# Editing an antibody Fv against a bacterial CRM domain-containing protein

The target was a bacterial CRM domain-containing protein, or possibly one domain of it: MATEKKVHKYSEVLTSEQKAKLKGLAHHLKPVVQVGSQGFSETVGKEIALALEKHELIKIQLPGNSDADAKKSQEKELNDILPVHSHLVGRIGRSVILYFEKEPGDAKITLKSL

The starting antibody Fv, numbered sequentially along each chain, was: VH: QVQLQHSGGGLEQPGGSLRISCAASGFSFDVFGFSWVRQAPGKGLQWVSTIEQFKSKAHYADSVRGRFTVSRDTSKNMVYLQMNSLRVEDTALYYCVKVGYRPDFWGQGTLVTVSS VL: DIQMTQSPATLSVSPGETVTLSCRASQSIEASLAWYRHKAGQAPMILVSGASVLASGAPARFSGSGYGTEFTLTITSLQSEDFAVYYCLQSYEFPYTFGQGTKVEVK

Here is the predicted structure of the unmutated complex.
Amino acid sequence: MATEKKVHKYSEVLTSEQKAKLKGLAHHLKPVVQVGSQGFSETVGKEIALALEKHELIKIQLPGNSDADAKKSQEKELNDILPVHSHLVGRIGRSVILYFEKEPGDAKITLKSL
Amino acid sequence: QVQLQHSGGGLEQPGGSLRISCAASGFSFDVFGFSWVRQAPGKGLQWVSTIEQFKSKAHYADSVRGRFTVSRDTSKNMVYLQMNSLRVEDTALYYCVKVGYRPDFWGQGTLVTVSS
Amino acid sequence: DIQMTQSPATLSVSPGETVTLSCRASQSIEASLAWYRHKAGQAPMILVSGASVLASGAPARFSGSGYGTEFTLTITSLQSEDFAVYYCLQSYEFPYTFGQGTKVEVK
């Protein structure tokens, strides 16, 4: 059997169905990282990245914001610190659900098995 | 503050070797990937190599595979590109790029010149 | 390998104009497409990733669109710093490949 050299194709964008299923899986998770008023320090960013690599699906808690512009800025900043193949699945109040897509051989949660 | 500081560029002869490097600060070095991208004089951007986040798995453009090796030293927060069997067409400005979700962050580049 | 073809090669325009740049992939790359602006003497700057997501720090006058094989970057109300070379990059599969670039120059 000839060996395929093609690497696993990572999703660029999650579908609405995938997001809904991931939100369901994450419903009862406790936040593994609480981001304080200091925001996304190097230490906090590492903590988030390692939690994603270890758990694949996590919940984090952000500082509260009622302003739509502040929420967008916060999400852009978060996206800047996430590892490649991470996805913002959803946001409920101050809680944000994140998913890290691993190769199928390493993954506990694969998008196909959802 | 994310910062990528280049070093190690210079002039080499064809067939020679050179190591260029990129010092990273202001982010959690060991959990992100890095790419090398080059631009030859008067030419466009060309992807050269990527070292993946979390692990040291590496990928190379066909034009450099077997001659170039990308690596990292997490104790020093350094990314390296070892360039062996240099060719004139390897002459370029070499950029180190932090690969995150978004956006990419680019260093200012270092010039490698390969000529007789 | 996936070939990325940009058009036009050169675009001569005046400040304040709205322009659209094109990038075509030789096979589907879904949405795994980024746009960069490269001004002489500076490092490239990411403008758009995921085909349509404005990068953090990129000016709001930039927008991207496309899926599969055909992609566009739109620049509304060109500013002086927008006279530069623009590149698309596919990150769908290795080897990653750039388009050859579109030079946007003042008329």
């Amino acid at each position: 059997m000839a060996t395929e050299k093609k690497v696993h194709k990572y999703s660029e964008v999650l579908t609405s169905e995938q997001k809904a299923k991931l939100k369901g899986l994450a419903h009862h998770l406790k936040p593994v990282v609480q981001v304080g008023s200091q925001g996304f320090s190097e230490t906090v960013g590492k903590e988030i990245a390692l939690a994603l690599e270890k758990h694949e699906l996590i919940k984090i808690q952000l500082p509260g914001n009622s302003d739509a512009d502040a929420k967008k800025s916060q999400e852009k900043e978060l996206n800047d610190i996430l590892p490649v193949h991470s996805h913002l699945v959803g946001r409920i109040g101050r809680s944000v659900i994140l998913y890290f897509e691993k190769e199928p051989g390493d993954a506990k949660i694969t998008l196909k098995s959802l | 503050q994310v910062q990528l500081q280049h070093s190690g560029g210079g002039l080499e002869q064809p067939g020679g070797s050179l190591r260029i490097s990129c010092a990273a600060s202001g982010f959690s070095f060991d959990v992100f990937g890095f790419s090398w991208v080059r631009q030859a004089p008067g030419k466009g951007l060309q992807w050269v190599s990527t070292i993946e986040q979390f692990k040291s798995k590496a990928h190379y453009a066909d034009s450099v595979r077997g001659r170039f090796t990308v690596s990292r030293d997490t104790s020093k927060n350094m990314v390296y590109l070892q360039m062996n069997s240099l060719r004139v067409e390897d002459t370029a400005l070499y950029y180190c790029v932090k690969v995150g979700y978004r956006p990419d962050f680019w260093g200012q580049g270092t010039l490698v010149t390969v000529s007789s | 390998d996936i070939q990325m073809t940009q058009s036009p090669a050169t675009l001569s325009v005046s400040p304040g104009e709205t322009v659209t740049l094109s990038c075509r992939a030789s096979q589907s790359i879904e949405a795994s497409l980024a746009w960069y602006r490269h001004k002489a003497g500076q490092a490239p700057m990411i403008l758009v990733s995921g085909a349509s997501v404005l990068a953090s720090g990129a000016p709001a006058r930039f927008s991207g669109s496309g899926y599969g094989t055909e992609f566009t970057l739109t620049i509304t109300s060109l500013q002086s710093e927008d006279f530069a070379v623009y590149y698309c990059l596919q990150s769908y599969e290795f080897p990653y490949t750039f388009g050859q670039g579109t030079k946007v120059e003042v008329k």

All structures and effects on binding described here came from computational prediction, not from laboratory measurement.

Variant 1. With light-chain V53I, the predicted grip on the target tightened. The original valine in CDR-L2 had made no steady contact, whereas isoleucine, one carbon larger, just reached target Glu12 and Val13. Heavy-chain Tyr101 also settled against target His87, while heavy-chain Lys55 and Lys57 lost their salt bridges to target Asp106 and Glu103. The added packing may have been worth more than those ion pairs, which often contribute little when exposed to water. This variant became the working design.

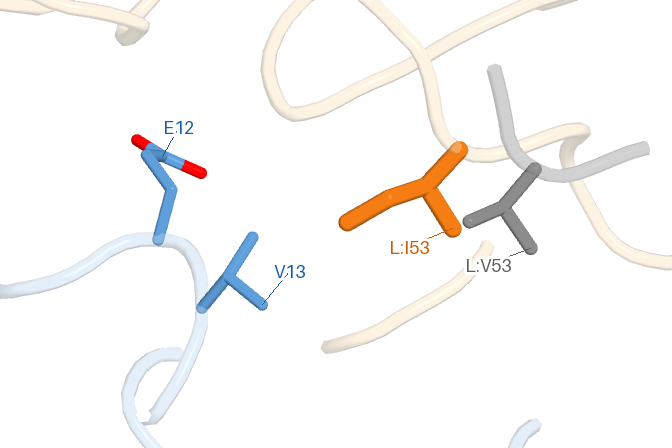
Light-chain V53I beside target Glu12 and Val13, with the old side chain in gray, the new one in orange and the target's residues in blue. The close-ups each come from a single predicted structure, whose polar contacts are dashed; the text follows the consensus of the predictions, so the two can differ.

Variant 2. Swapping in heavy-chain Q53L + light-chain Y92E left the Fv a far weaker predicted binder. Heavy-chain Gln53 in CDR-H2 had rested on target Pro83 and Val84 and hydrogen-bonded to the Val84 backbone, while light-chain Tyr92 in CDR-L3 had lain against target Lys9. The edited Fv could not be placed reliably, so there were no new contacts to read. A leucine side chain cannot make that hydrogen bond, and glutamate lacks tyrosine's broad ring, so either edit could have been responsible. Neither was kept.

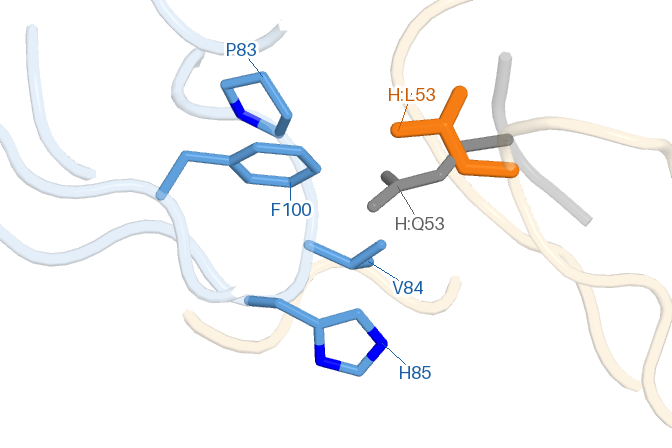
The heavy-chain Q53L site with target Pro83, Val84, His85 and Phe100.

Variant 3. Per the predictions, heavy-chain F32W appeared to be about neutral. The phenylalanine in CDR-H1 had sat on a hydrophobic stretch of the target made of Ile81, Leu82 and Pro83. Tryptophan kept those contacts and extended to target Ala49, but light-chain Ser56 lost its hydrogen bond to target Asp80, and light-chain Phe94 came away from target Val7. The site seemed to have room for a larger ring without rewarding it, and the working design kept phenylalanine.

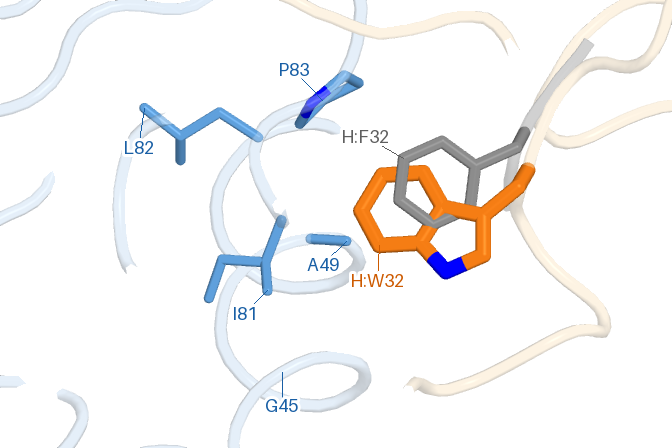
Heavy-chain F32W among target Gly45, Ala49, Ile81, Leu82 and Pro83.

Variant 4. As I read it, heavy-chain Q53P + Y101N was a non-event for predicted binding. Proline stayed against target Val84 but gave up glutamine's hydrogen bond and its contact with target Pro83. In CDR-H3, Tyr101 had covered target Asn79, Leu82, Ser86 and His87, with a backbone-to-backbone hydrogen bond to Leu82. Asparagine preserved that bond, still touched Leu82 and Ser86, and added hydrogen bonds to Asn79 and the Ser86 backbone. Other contacts came and went across both chains. New polar bonds may have offset lost packing, though the two edits could not be judged separately. The working design stayed as it was.

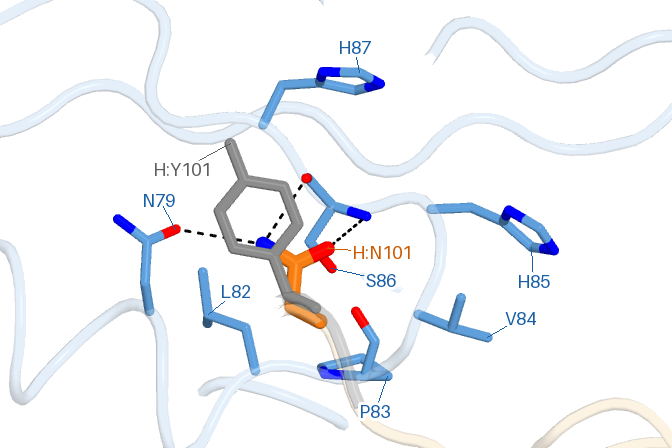
Heavy-chain Y101N with target Asn79 and the stretch from Leu82 to His87.

Variant 5. The modelled grip of the heavy-chain F54W variant loosened sharply. Phe54 in CDR-H2 had nestled among target Ala49, Glu53, Pro83 and Phe100, where a helix, a loop and a strand meet. With tryptophan, no trustworthy arrangement of the complex emerged. A likely reading is that this niche suited a single ring and could not take the fused pair, even though the same edit had been tolerated at heavy-chain position 32. Phenylalanine stayed.

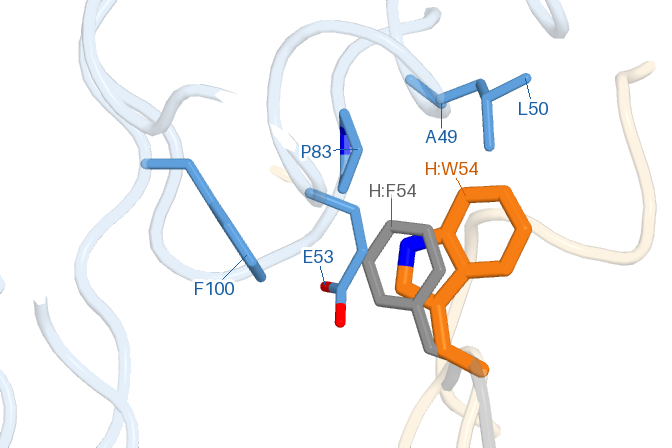
The heavy-chain F54W site with target Ala49, Leu50, Glu53, Pro83 and Phe100.

Variant 6. Putting in heavy-chain F32L made for a weaker binder in the prediction. Where phenylalanine had spanned target Ile81, Leu82 and Pro83, leucine found no lasting contact, and heavy-chain Val99 also slipped off target Val84. Since tryptophan had held on here, hydrophobicity alone was apparently not enough: the position seemed to need the reach and flat face of an aromatic ring. The edit was dropped.

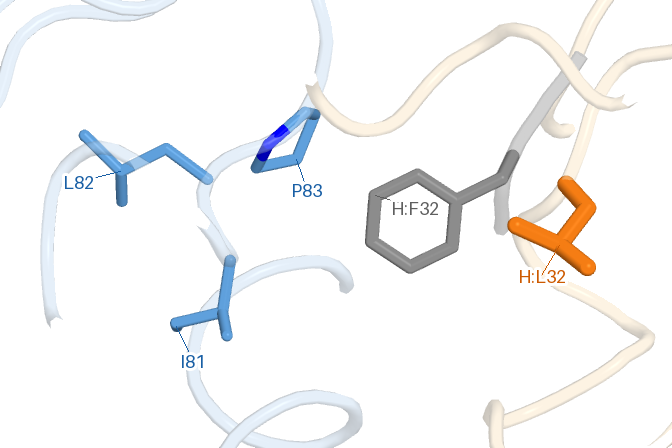
Heavy-chain F32L next to target Ile81, Leu82 and Pro83.

Variant 7. In the computed comparison, light-chain E93K appeared to compromise binding. The CDR-L3 glutamate had only grazed target Lys9, and lysine made no steady contact at all. The light chain also lost its hydrogen bonds from Ser32 to target Glu12 and from Ser56 to target Asp80, along with the packing of Phe94 on target Val7, although heavy-chain Lys55 regained its salt bridge to target Asp106. A positive charge facing Lys9 plausibly unsettled this side of the interface, since charges act beyond touching distance. Glutamate was retained.

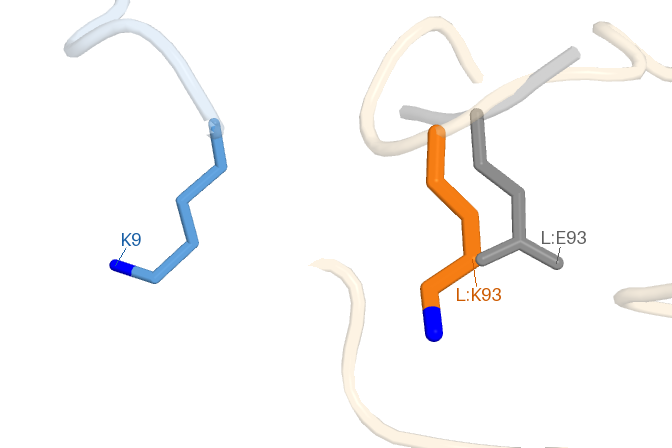
Light-chain E93K and target Lys9.

Variant 8. To my eye, heavy-chain V31F was a loss for predicted binding. The CDR-H1 valine had leaned on Ala49 and Leu50 in a target helix, and phenylalanine added target Lys46 and Pro83. Heavy-chain Tyr101 and Arg102 even gained hydrogen bonds to the target backbone. However, heavy-chain Asp30 lost its salt bridge to Lys46, heavy-chain Phe54 lost Pro83, and light-chain Ser32 lost its bond to target Glu12. The big ring seemed to win its contacts at its neighbours' expense, and the working design kept valine.

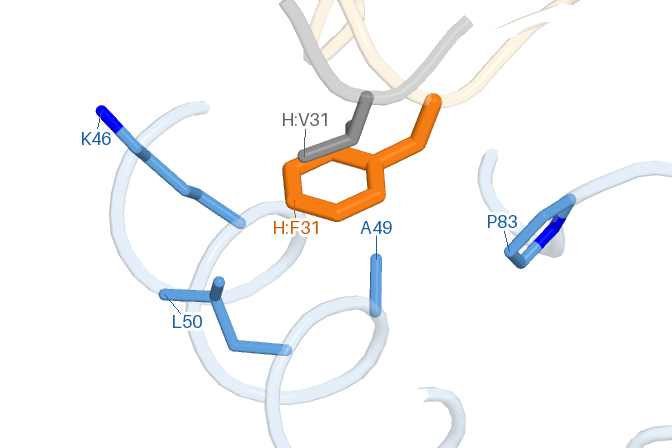
Heavy-chain V31F with target Lys46, Ala49, Leu50 and Pro83.

Variant 9. With heavy-chain S28N + light-chain Y92E, the predicted hold on the target became far looser. Heavy-chain Ser28 in CDR-H1 had touched target Lys46, and light-chain Tyr92 had rested on target Lys9, but the new complex was too uncertain to interpret. Y92E had now appeared in two severe setbacks, making it the natural suspect, though it was never tried alone. Glutamate looks like a good partner for lysine, yet a ring against lysine's long carbon chain may have mattered more. Both edits were discarded.

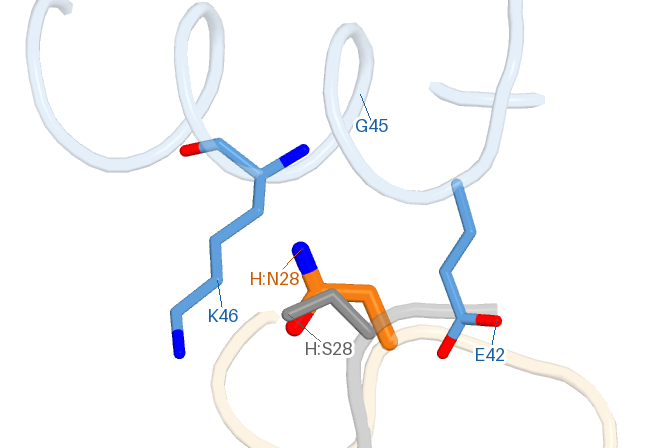
The heavy-chain S28N site with target Glu42, Gly45 and Lys46.

Variant 10. Swapping in heavy-chain S28A left the Fv a stronger predicted binder. Alanine lay against target Lys46 just as serine had. Nothing new formed, and light-chain Ser56 and Phe94 lost their respective contacts with target Asp80 and Val7, so the contacts did not explain the gain. One possibility is that a plain methyl group suited this spot better than a hydroxyl with no bonding partner on the target. The edit joined the working design.

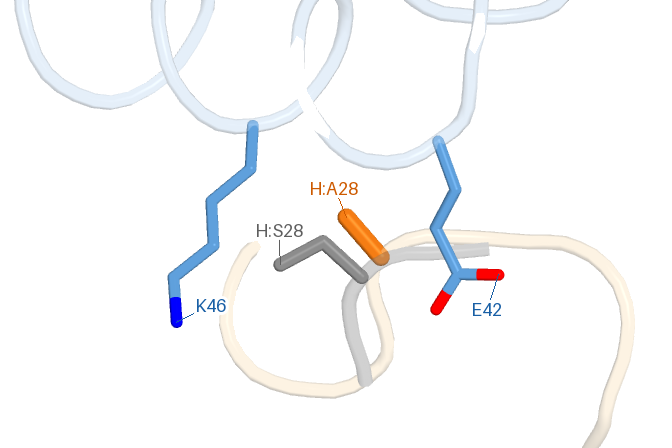
Heavy-chain S28A near target Glu42 and Lys46.

Variant 11. Going by the prediction, heavy-chain V99T appeared to weaken binding. Val99 in CDR-H3 had packed against target Val84, whereas threonine only brushed it. Heavy-chain Phe32 also lost target Pro83, while heavy-chain Pro103 and light-chain Ser56 picked up contacts with target Asp80. Threonine has nearly the shape of valine with a hydroxyl in place of a methyl, which pointed to polarity beside a hydrophobic target residue as the problem. The edit was not carried forward.

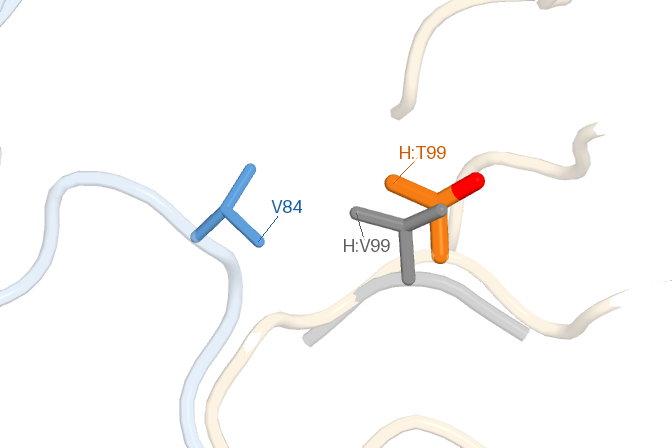
Heavy-chain V99T facing target Val84.

Variant 12. The way I saw it, heavy-chain S56N + V99L was a gain for modelled binding. Position 56 in CDR-H2 had no steady contact with the target as either serine or asparagine, and Leu99 touched target Val84 more lightly than valine had. These contacts offered no clear reason for the improvement, and neither edit could take the credit alone. Unlike threonine, leucine did keep position 99 nonpolar. Both edits entered the working design.

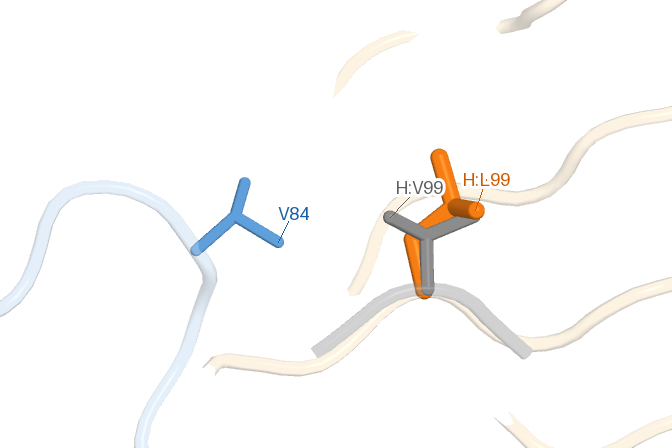
Heavy-chain V99L facing target Val84.

Variant 13. The computed grip of the heavy-chain Y101P variant loosened. Tyrosine's contacts with target Asn79, Ser86 and His87 disappeared, as did the backbone hydrogen bond to target Leu82, and proline sat on Leu82, Pro83 and Val84. Proline has no backbone amide hydrogen and restricts a loop's shape, either of which could have broken that bond. Asparagine had preserved it in the neutral variant 4, suggesting that the backbone pairing mattered here, perhaps more than the ring. Tyrosine remained.

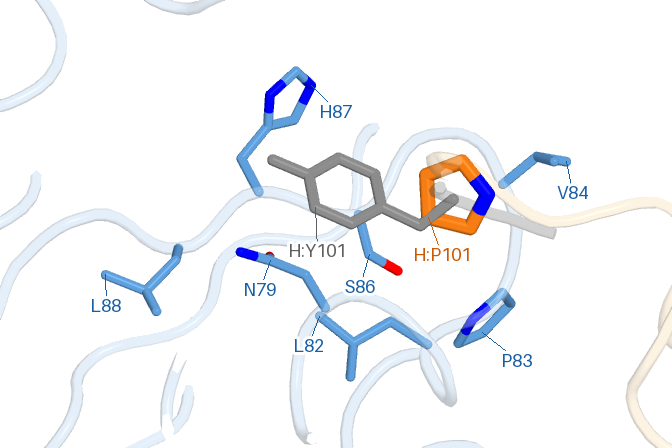
Heavy-chain Y101P with target Asn79, Leu82, Pro83, Val84, Ser86, His87 and Leu88.

Variant 14. Introducing heavy-chain P103S gave a binder predicted to be stronger. The CDR-H3 proline had only skimmed target Asp80, and serine made similarly faint contact with Asn79 and Asp80. The larger changes were next door: heavy-chain Tyr101 gained a hydrogen bond to the backbone of target Leu88, and heavy-chain Arg102 formed a salt bridge with target Glu12. Farther off, heavy-chain Phe54 lost target Pro83. Removing the rigid proline may have let the loop seat its other residues better. This became the working design.

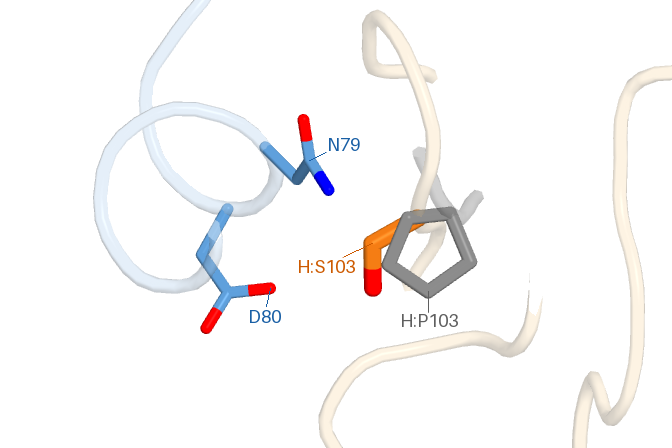
Heavy-chain P103S beside target Asn79 and Asp80.

Variant 15. Per the modelling, light-chain G50M appeared to compromise binding. Glycine in CDR-L2 had scarcely reached target Glu12, while methionine pressed against it. Light-chain Ser32 also gained packing there, and heavy-chain Gln53 and Phe54 regained target Pro83. But heavy-chain Arg102 lost both its salt bridge to Glu12 and its hydrogen bond to that residue's backbone. A greasy side chain had apparently displaced a well-matched charged partner, and glycine was kept.

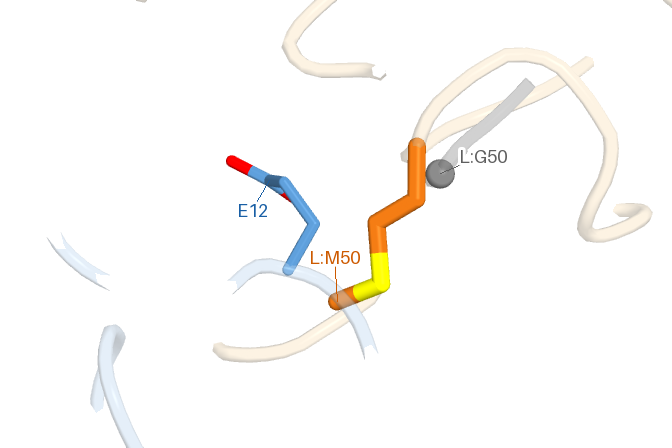
Light-chain G50M and target Glu12.

Variant 16. On my reading, heavy-chain F54Y + light-chain S56H was a loss for predicted binding. Tyrosine abandoned phenylalanine's contacts with target Ala49, Glu53 and Phe100, instead touching and hydrogen-bonding to target Asp106. Histidine in CDR-L2 kept serine's hydrogen bond to target Asp80 and added packing against Lys76 and Asp80. Heavy-chain Lys55 gained a salt bridge to Asp106, while heavy-chain Gln53 and light-chain Ala31 lost packing on target Val84 and Glu12. The added hydroxyl may have drawn the ring out of its niche, although the histidine could not be cleared of blame. Neither edit was adopted.

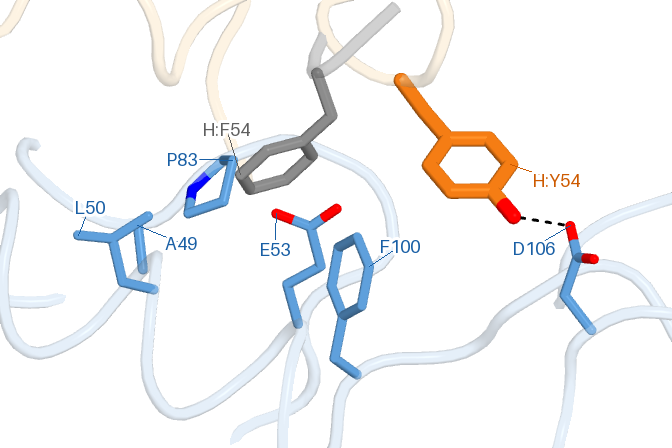
Heavy-chain F54Y with target Ala49, Leu50, Glu53, Pro83, Phe100 and Asp106.

The best design overall carried light-chain V53I and heavy-chain S28A + S56N + V99L + P103S. It was predicted to bind far better than the starting Fv, with a confidently modelled interface.

Its sequence was: VH: QVQLQHSGGGLEQPGGSLRISCAASGFAFDVFGFSWVRQAPGKGLQWVSTIEQFKNKAHYADSVRGRFTVSRDTSKNMVYLQMNSLRVEDTALYYCVKLGYRSDFWGQGTLVTVSS VL: DIQMTQSPATLSVSPGETVTLSCRASQSIEASLAWYRHKAGQAPMILVSGASILASGAPARFSGSGYGTEFTLTITSLQSEDFAVYYCLQSYEFPYTFGQGTKVEVK

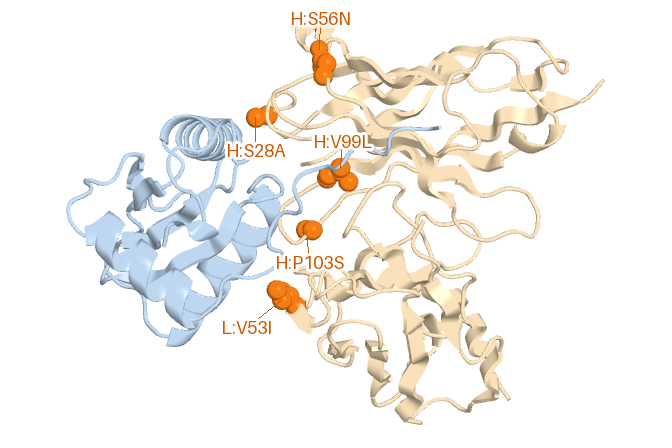
The whole final complex, with the target in pale blue, the binder in pale orange and the side chains that differ from the start as orange spheres.

Taken together, the predictions favored a binder that covered the target's hydrophobic surface around Ala49, Leu50, Ile81 to Val84 and Phe100 with closely sized side chains. On the heavy chain, that meant a compact valine at 31, an aromatic ring at 32, phenylalanine at 54 and a nonpolar residue at 99. They also favored heavy-chain Ala28 against target Lys46, a backbone at heavy-chain 101 able to pair with target Leu82, serine over proline at heavy-chain 103, and isoleucine at light-chain 53.

Around that core, the favored design matched the target's charges: heavy-chain Asp30 with target Lys46, heavy-chain Arg102 with target Glu12, and light-chain Glu93 with target Lys9, supported by the ring of light-chain Tyr92. On the heavy chain, the predictions argued against extra bulk at 31 or 54, leucine at 32, threonine at 99 and proline at 101. On the light chain, they argued against methionine at 50, lysine at 93 and, less certainly, glutamate at 92. Added contact tended not to improve predicted binding when it cost a neighbour its salt bridge.